# Mutating a minibinder against a Mycobacterium DUF559 domain-containing protein

The target was a DUF559 domain-containing protein from Mycobacterium, possibly just one domain of it.

Target sequence: MTTLARTAFDLARQLAIREAVARLDALKRATPFSIEDVLLIARQHPGARGLRQLRAVLARVDPGAASPKETWLRLLLVDAGFPAPQTQIPVVANYRTVALLDMGWPLFRVAVEYDGDQHRTSRRQYVRDMRRLQELEELGWIIIRVIGEDRPEDIVRKTREALQRRGYRDTYTTHATGRGA

Starting binder sequence: MTRKEKKLQALYNLVYDGYSREEIIKQFKEYYGPPPDEDGTTEELLEKVLKFYDKNGHPQFKKFEEFKKLIEE

Computed backbone of the complex, before any changes:
Amino acid sequence: MTTLARTAFDLARQLAIREAVARLDALKRATPFSIEDVLLIARQHPGARGLRQLRAVLARVDPGAASPKETWLRLLLVDAGFPAPQTQIPVVANYRTVALLDMGWPLFRVAVEYDGDQHRTSRRQYVRDMRRLQELEELGWIIIRVIGEDRPEDIVRKTREALQRRGYRDTYTTHATGRGA
Amino acid sequence: MTRKEKKLQALYNLVYDGYSREEIIKQFKEYYGPPPDEDGTTEELLEKVLKFYDKNGHPQFKKFEEFKKLIEE
């Protein structure tokens, strides 16, 4: 049992779920801990408060989320019922990496990017971003850009529409059951 | 596109992007693996693509239609 795993155990039970996932994403990215070690601590403390939340938090941890904003966005998508997106997606063309996408679904070529900085902070950066987006679209990617002002329901709607264009059959499909109406 | 063709497109995307054999299986099955398999093609297509991948690696093809022809033979 490590001090790091004990810290994760305590944080996951004590914080609100979204905040706990963001903290554990950051912790695991910075100083990796084993999910199995945290679960072992939970088995050693069967009467501890918050174990149901702990399991929900641990199931959602992904150290590929580079910021709390990316964690928030990923959880929004997961909570909306989409398949868990891959984080930090490399896009390769002509033997080079053309982009590293925040999150998305490579099998559908749909990505969701959190844009925390105003693209107008640097004109040179803006032009590079636009060229990068054009190249990604030519490779068949649908890129959904999200800013802080976007409403969660609009983000989910745009994502569903993009996924459906690529063959995702919406909703009521879970890992254990077939699609429902 | 038919459901079968959409599945084959998804496999093409993963192969084209250079995902490992293990990642192709993992990502494809996370979505298409759970029942029901409405057109019955999920395991068949995965096996054909993996056999092609094992023999040929990441082949230099430019279009989904080229990939489709090779797999459907």
């Amino acid at each position: 049992m490590t001090t790091l795993a004990r810290t994760a155990f305590d944080l996951a039970r004590q914080l609100a779920i979204r905040e706990a996932v963001a903290r554990l994403d950051a912790l695991k990215r910075a100083t990796p801990f084993s999910i199995e070690d945290v679960l072992l601590i939970a088995r050693q403390h069967p009467g501890a408060r918050g174990l149901r939340q702990l399991r929900a938090v641990l199931a959602r941890v992904d150290p590929g989320a580079a910021s709390p904003k990316e964690t928030w966005l990923r959880l929004l998508l997961v909570d909306a019922g989409f398949p868990a997106p891959q984080t930090q997606i490399p896009v390769v063309a002509n033997y080079r990496t053309v982009a590293l996408l925040d999150m998305g679904w490579p099998l559908f070529r749909v990505a969701v990017e959190y844009d925390g900085d105003q693209h107008r902070t640097s004109r040179r950066q803006y032009v590079r971003d636009m060229r990068r987006l054009q190249e990604l679209e030519e490779l068949g990617w649908i890129i959904i850009r999200v800013i802080g002002e976007d409403r969660p329901e609009d983000i989910v709607r745009k994502t569903r529409e993009a996924l459906q264009r690529r063959g995702y059959r919406d909703t009521y499909t879970t890992h254990a059951t077939g699609r429902g109406a | 596109m038919t459901r079968k063709e959409k599945k084959l497109q998804a496999l093409y995307n993963l192969v084209y992007d250079g995902y490992s054999r293990e990642e192709i299986i993992k990502q494809f099955k996370e979505y298409y693996g759970p029942p029901p398999d409405e057109d019955g093609t999920t395991e068949e297509l995965l096996e054909k693509v993996l056999k092609f991948y094992d023999k040929n690696g990441h082949p230099q093809f430019k279009k989904f239609e080229e990939f489709k022809k090779l797999i459907e033979e």

All structures and binding outcomes here are computed predictions, with no experimental measurements behind them.

## Arg3 to Thr

Changing the binder's Arg3 to Thr left predicted binding about the same. In the first helix, Arg3 had rested against the target's Arg169, putting like charges close together, whereas the shorter, neutral Thr hardly reached it. Lost packing and relieved repulsion may have cancelled out. The starting design remained the parent, the best design so far and the basis for the next mutant.

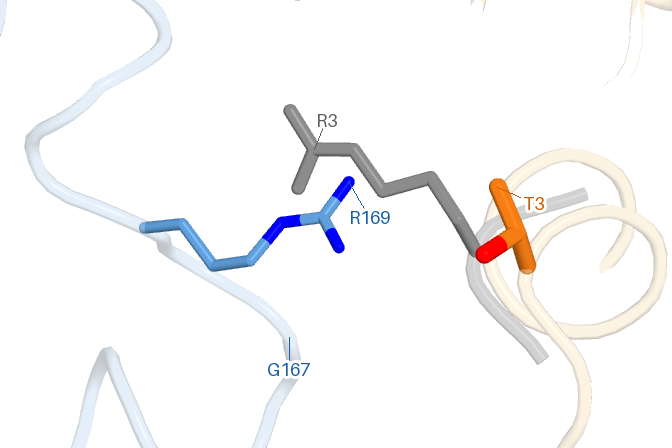
Arg3 to Thr beside the target's Gly167 and Arg169, with the old side chain in gray, the new one in orange and target residues in blue. In every panel, a dashed line is a polar contact in that particular model; only those that persist from model to model count as bonds in the text.

## Leu14 to Phe

The Leu14 to Phe mutant was a much poorer predicted binder than the parent. Leu14, also in the first helix, had made hydrophobic contact with the target's Pro106 and Leu107. With Phe, no reliable binding arrangement emerged. A broad, rigid ring may not have fitted the space that suited Leu, and the parent kept Leu14.

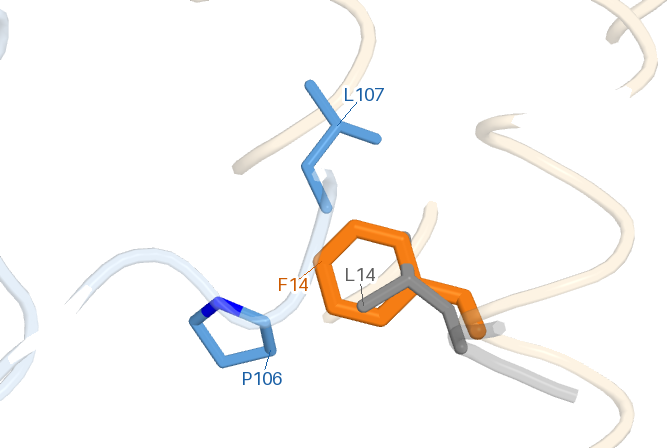
Leu14 to Phe, with the target's Pro106 and Leu107.

## Tyr19 to Leu

Replacing Tyr19 with Leu gave a poorer predicted binder, so Tyr stayed. From a binder loop, it had hydrogen bonded to the target's Gln86 and lain against both that residue and Pro106. The mutant's placement was uncertain, but Leu has neither a hydroxyl nor a flat ring, and either loss could have mattered.

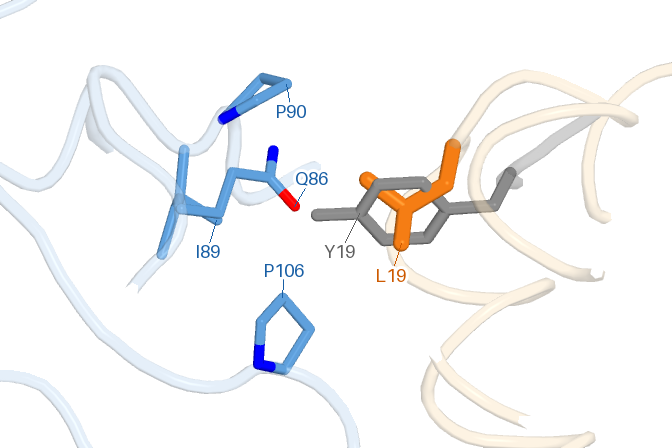
Tyr19 to Leu, with the target's Gln86, Ile89, Pro90 and Pro106.

## Gln60 to Ile

Gln60 to Ile also produced a poorer predicted binder and was dropped. This binder loop residue had only grazed the target's Tyr95, and the mutant could not be positioned with confidence. So faint a contact did not explain the decline, though a hydrophobic, beta-branched side chain might have suited the loop badly.

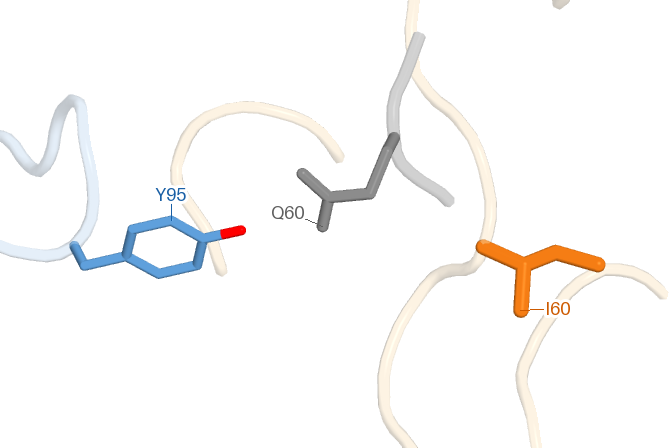
Gln60 to Ile near the target's Tyr95, with the mutant overlaid on the parent's pose.

## Glu38 to Trp

With Glu38 changed to Trp, the design became a far poorer predicted binder. Glu38 had reached from a binder loop to form a salt bridge with the target's Arg169. The mutant yielded no trustworthy complex, plausibly because a bulky neutral ring had replaced the arginine's negative partner. Glu38 was retained.

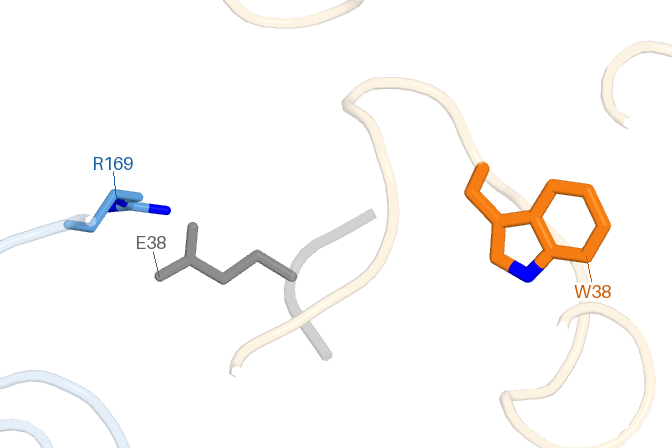
Glu38 to Trp near the target's Arg169, with the mutant overlaid on the parent's pose.

## Ala10 to Ser

Ala10 to Ser made a better predicted binder, which became the new parent. Ala10, in the first helix, had simply sat against the target's Leu107. Ser preserved that contact and added a hydrogen bond to the Leu107 backbone, while the binder's Tyr31 and Tyr32 also came into contact with Leu107. The hydroxyl probably helped by satisfying a backbone polar group while taking up little extra room.

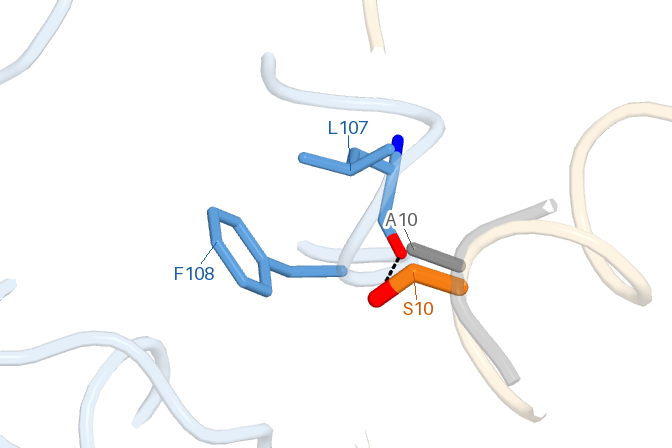
Ala10 to Ser, with the target's Leu107 and Phe108.

## Pro34 to Ile

The mutant carrying Pro34 to Ile was a poorer predicted binder than the new parent and was set aside. Pro34, in a binder loop, had just brushed the target's Tyr172, and Ile made no consistent contact with the target. The contacts offered little explanation; proline's restricted backbone may have helped shape the loop leading to Glu38.

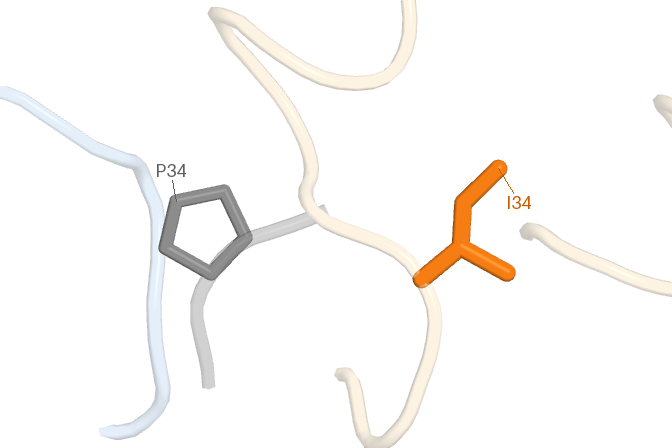
Pro34 to Ile, with the parent overlaid on the mutant's pose and no target residue near enough to draw.

## Phe61 to Val

A better predicted binder came from Phe61 to Val, and this mutation was carried forward alongside Ser10. Neither residue at this binder loop position touched the target consistently. Elsewhere, the binder's Asn13 gained a hydrogen bond to the target's Arg109. The smaller side chain may have let the binder settle differently, but direct contacts did not account for the gain.

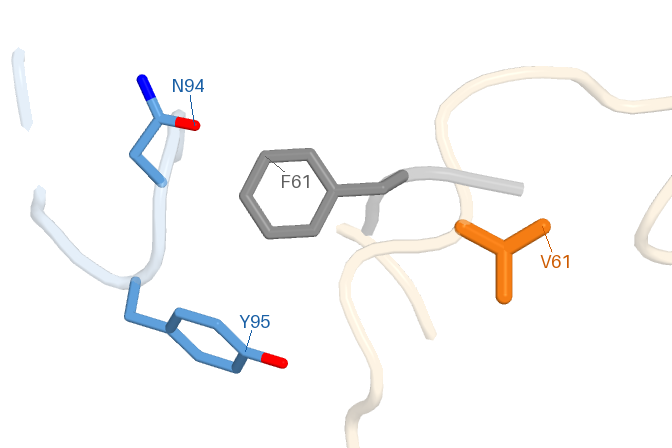
Phe61 to Val, with the target's Asn94 and Tyr95.

## Arg3 to Lys

Despite conserving the charge, Arg3 to Lys gave a much poorer predicted binder and was discarded. In this parent, Arg3 hydrogen bonded to the backbone of the target's Gly167 and still lay against Arg169. The Lys mutant had no dependable bound structure. Since neutral Thr had been tolerated in the starting design, Arg itself did not seem essential. Perhaps Lys kept the repulsion without arginine's compensating contacts.

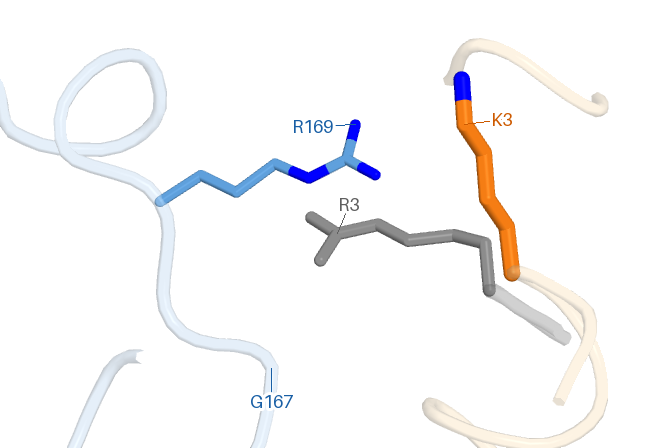
Arg3 to Lys, with the target's Gly167 and Arg169.

## Leu14 to Ile

Swapping Leu14 for its isomer Ile resulted in a far poorer predicted binder, so Leu stayed again. The parent's contact with the target's Pro106 and Leu107 gave way to an uncertain placement. Ile branches closer to the backbone and is less favorable in helices. Together with the Phe result, this suggested that the position needed leucine's particular shape as well as its hydrophobicity.

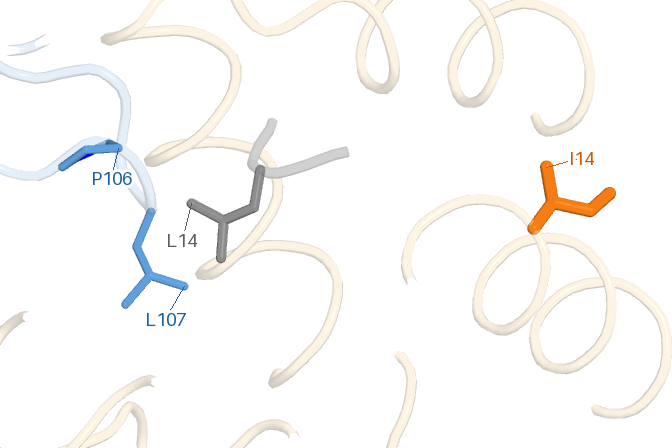
Leu14 to Ile near the target's Pro106 and Leu107, with the mutant overlaid on the parent's pose.

## Asn13 to Trp

Asn13 to Trp yielded a better predicted binder and joined Ser10 and Val61 in the parent. From the first helix, Asn13 had hydrogen bonded to the target's Leu107 backbone and to Arg109. Trp gave up those bonds but spread across the target's Phe108, Arg109 and Arg166. The binder's Tyr16 also picked up the target's Leu139, while its Lys6 lost touch with Gly167. Aromatic rings pair well with other rings and with arginine side chains, so the broader contact probably outweighed the lost bonds.

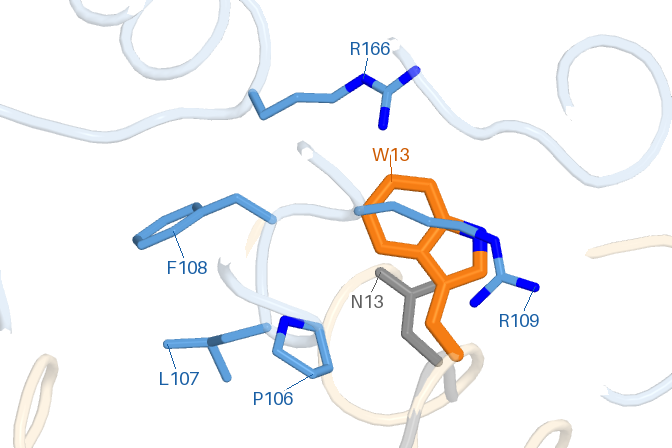
Asn13 to Trp, with the target's Pro106, Leu107, Phe108, Arg109 and Arg166.

## Gln60 to Asp

Mutating Gln60 to Asp made a comparable predicted binder, and the parent was unchanged. By now Gln60 lay against the target's Tyr95 and hydrogen bonded with the Asn94 and Tyr95 backbone, whereas Asp had no lasting contact. However, the binder's Val61 met Tyr95, its Tyr19 reached the target's Pro90, and its Tyr16 moved from Leu139 to Val92. These shifts may have compensated, suggesting that the Gln60 bonds were dispensable.

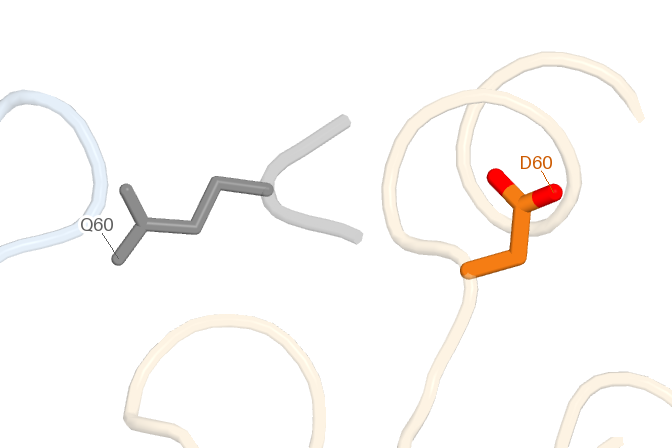
Gln60 to Asp, with the parent overlaid on the mutant's pose and no target residue near enough to draw.

## Tyr31 to Lys

The Tyr31 to Lys mutant was a much poorer predicted binder and was not kept. Tyr31, in the second helix, had covered the target's Leu107, Phe108 and Tyr168 and hydrogen bonded to the Arg169 backbone. With Lys, the binder's position could not be established. A positive charge was probably unwelcome on this largely hydrophobic patch beside an arginine.

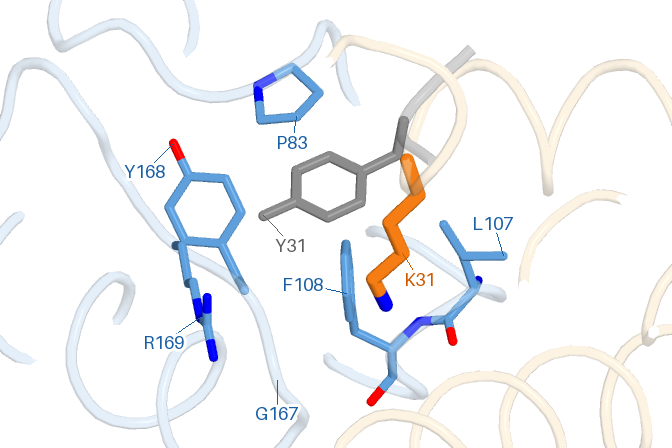
Tyr31 to Lys near the target's Leu107, Phe108, Tyr168 and Arg169, with the mutant overlaid on the parent's pose.

## Tyr31 to Ile

Tyr31 to Ile gave neither a better nor a poorer predicted binder, so Tyr remained. Ile lost the hydrogen bond and the target's Tyr168, but held on to Leu107 and Phe108 and reached Pro83. The binder's Trp13 gained contact with Leu107 as its Phe28 and Tyr32 lost theirs, and its Tyr16 left the target's Leu139. Hydrophobic coverage apparently sufficed here without a ring or hydroxyl.

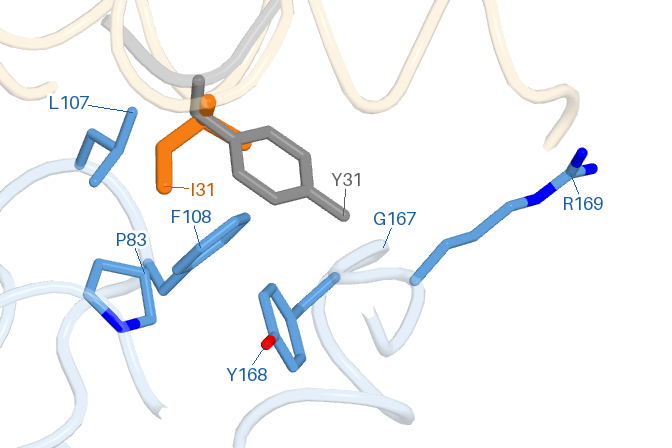
Tyr31 to Ile, with the target's Pro83, Leu107, Phe108, Tyr168 and Arg169.

## Trp13 to Ile

Exchanging Trp13 for Ile produced a far poorer predicted binder, which was abandoned. Trp had covered the target's Phe108, Arg109 and Arg166, but the mutant was modelled in a different pose, with Ile against the target's Ile35, Arg55, Leu58 and Ala59. Offering neither the flat face of Trp nor the hydrogen bonds of Asn, Ile may have been unable to hold the original site.

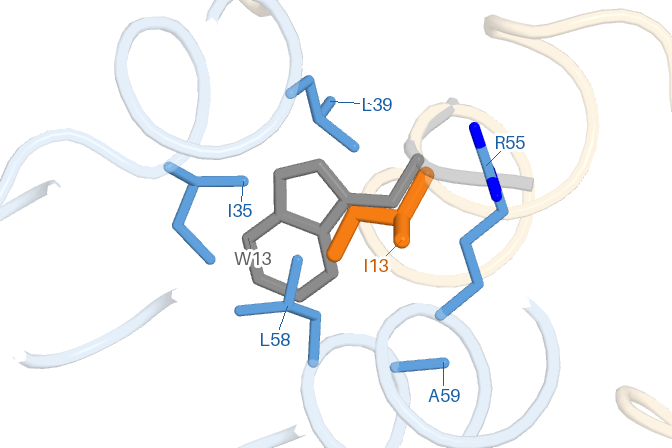
Trp13 to Ile with the target's Ile35, Leu39, Arg55, Leu58 and Ala59, and the parent overlaid on the mutant's pose.

## Tyr31 to Gln

Tyr31 to Gln was about as good a predicted binder as the parent and did not replace it. Gln still touched the target's Leu107 and Phe108, although the Tyr168 contact and the bond to the Arg169 backbone were gone. Tolerance of this neutral polar residue suggested that the trouble with Lys had been its charge.

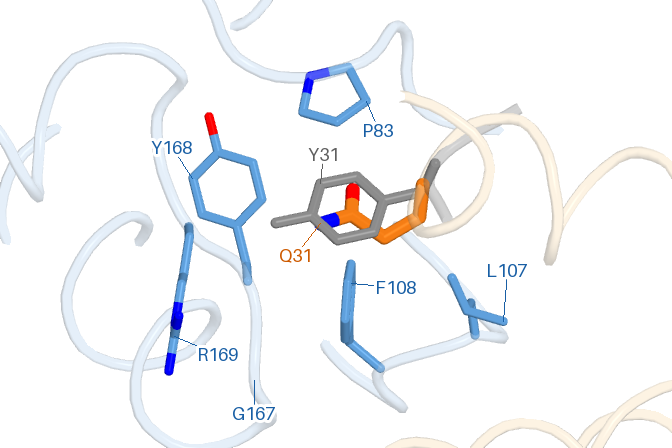
Tyr31 to Gln, with the target's Pro83, Leu107, Phe108, Tyr168 and Arg169.

## Thr41 to Ser

Predicted binding was essentially unchanged by Thr41 to Ser, and the parent kept Thr. Neither side chain at this position in the binder's third helix engaged the target consistently. Removing a methyl group away from the interface, while keeping the hydroxyl, presumably disturbed little.

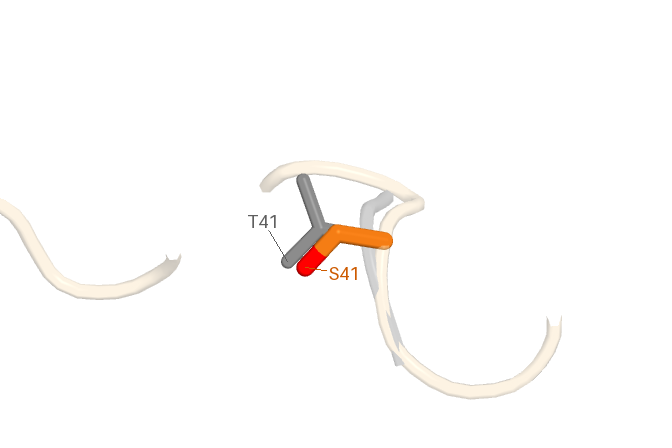
Thr41 to Ser, with no target residue near enough to draw.

## Trp13 to Phe

Trp13 to Phe gave a similar predicted binder, leaving Trp in the parent. Phe lay against the same target residues, Phe108, Arg109 and Arg166. The binder's Lys6 regained contact with the target's Gly167, and its Gln60 leaned on Asn94. Set beside the Ile result, this pointed to the aromatic face as the useful feature, with the larger indole ring being optional.

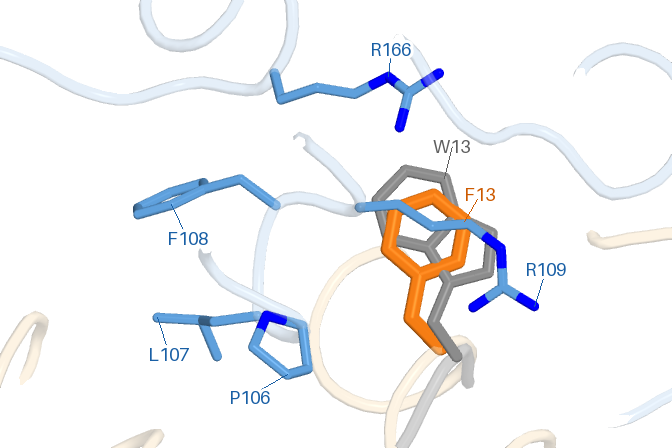
Trp13 to Phe, with the target's Pro106, Leu107, Phe108, Arg109 and Arg166.

## The final design and what the predictions favored

The best design overall combined Ala10 to Ser, Phe61 to Val and Asn13 to Trp. It was a far better predicted binder than the starting design, with a confidently modelled interface.

Final binder sequence: MTRKEKKLQSLYWLVYDGYSREEIIKQFKEYYGPPPDEDGTTEELLEKVLKFYDKNGHPQVKKFEEFKKLIEE

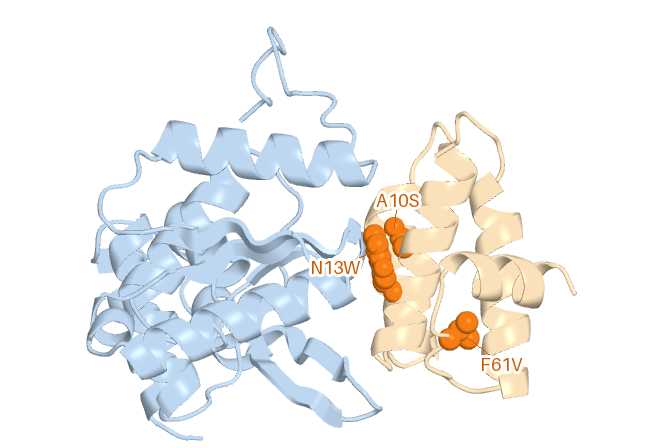
The whole final complex, with the target in pale blue, the binder in pale orange and the side chains that differ from the start as orange spheres.

The predictions favored a binder built around the target's Pro106, Leu107, Phe108 and Arg109. In the binder's first helix, that meant a small hydrogen bonding Ser at position 10, an aromatic Trp or Phe at 13, and Leu at 14. The binder's Phe28, Tyr31 and Tyr32 added coverage of Leu107, and position 31 accepted any of the uncharged residues tried: Tyr, Ile or Gln.

Around that center, the models favored keeping the binder's Tyr19 for the target's Gln86 and Pro106, and its Glu38 as the acidic partner of Arg169. The binder's Asp17 formed a salt bridge with Arg109 and its Gln27 hydrogen bonded to Gln86, though neither was tested by mutation. In the binder's loops, Pro34, a polar residue at 60 and Val at 61 were preferred, for reasons the contacts left unclear.

The predictions argued against Lys at binder positions 3 and 31, both near the target's Arg169, and against trading Glu38 or Tyr19 for the hydrophobic residues tried. They also disfavored Ile at 13 and either Ile or Phe at 14, where hydrophobicity without a matching shape appeared insufficient.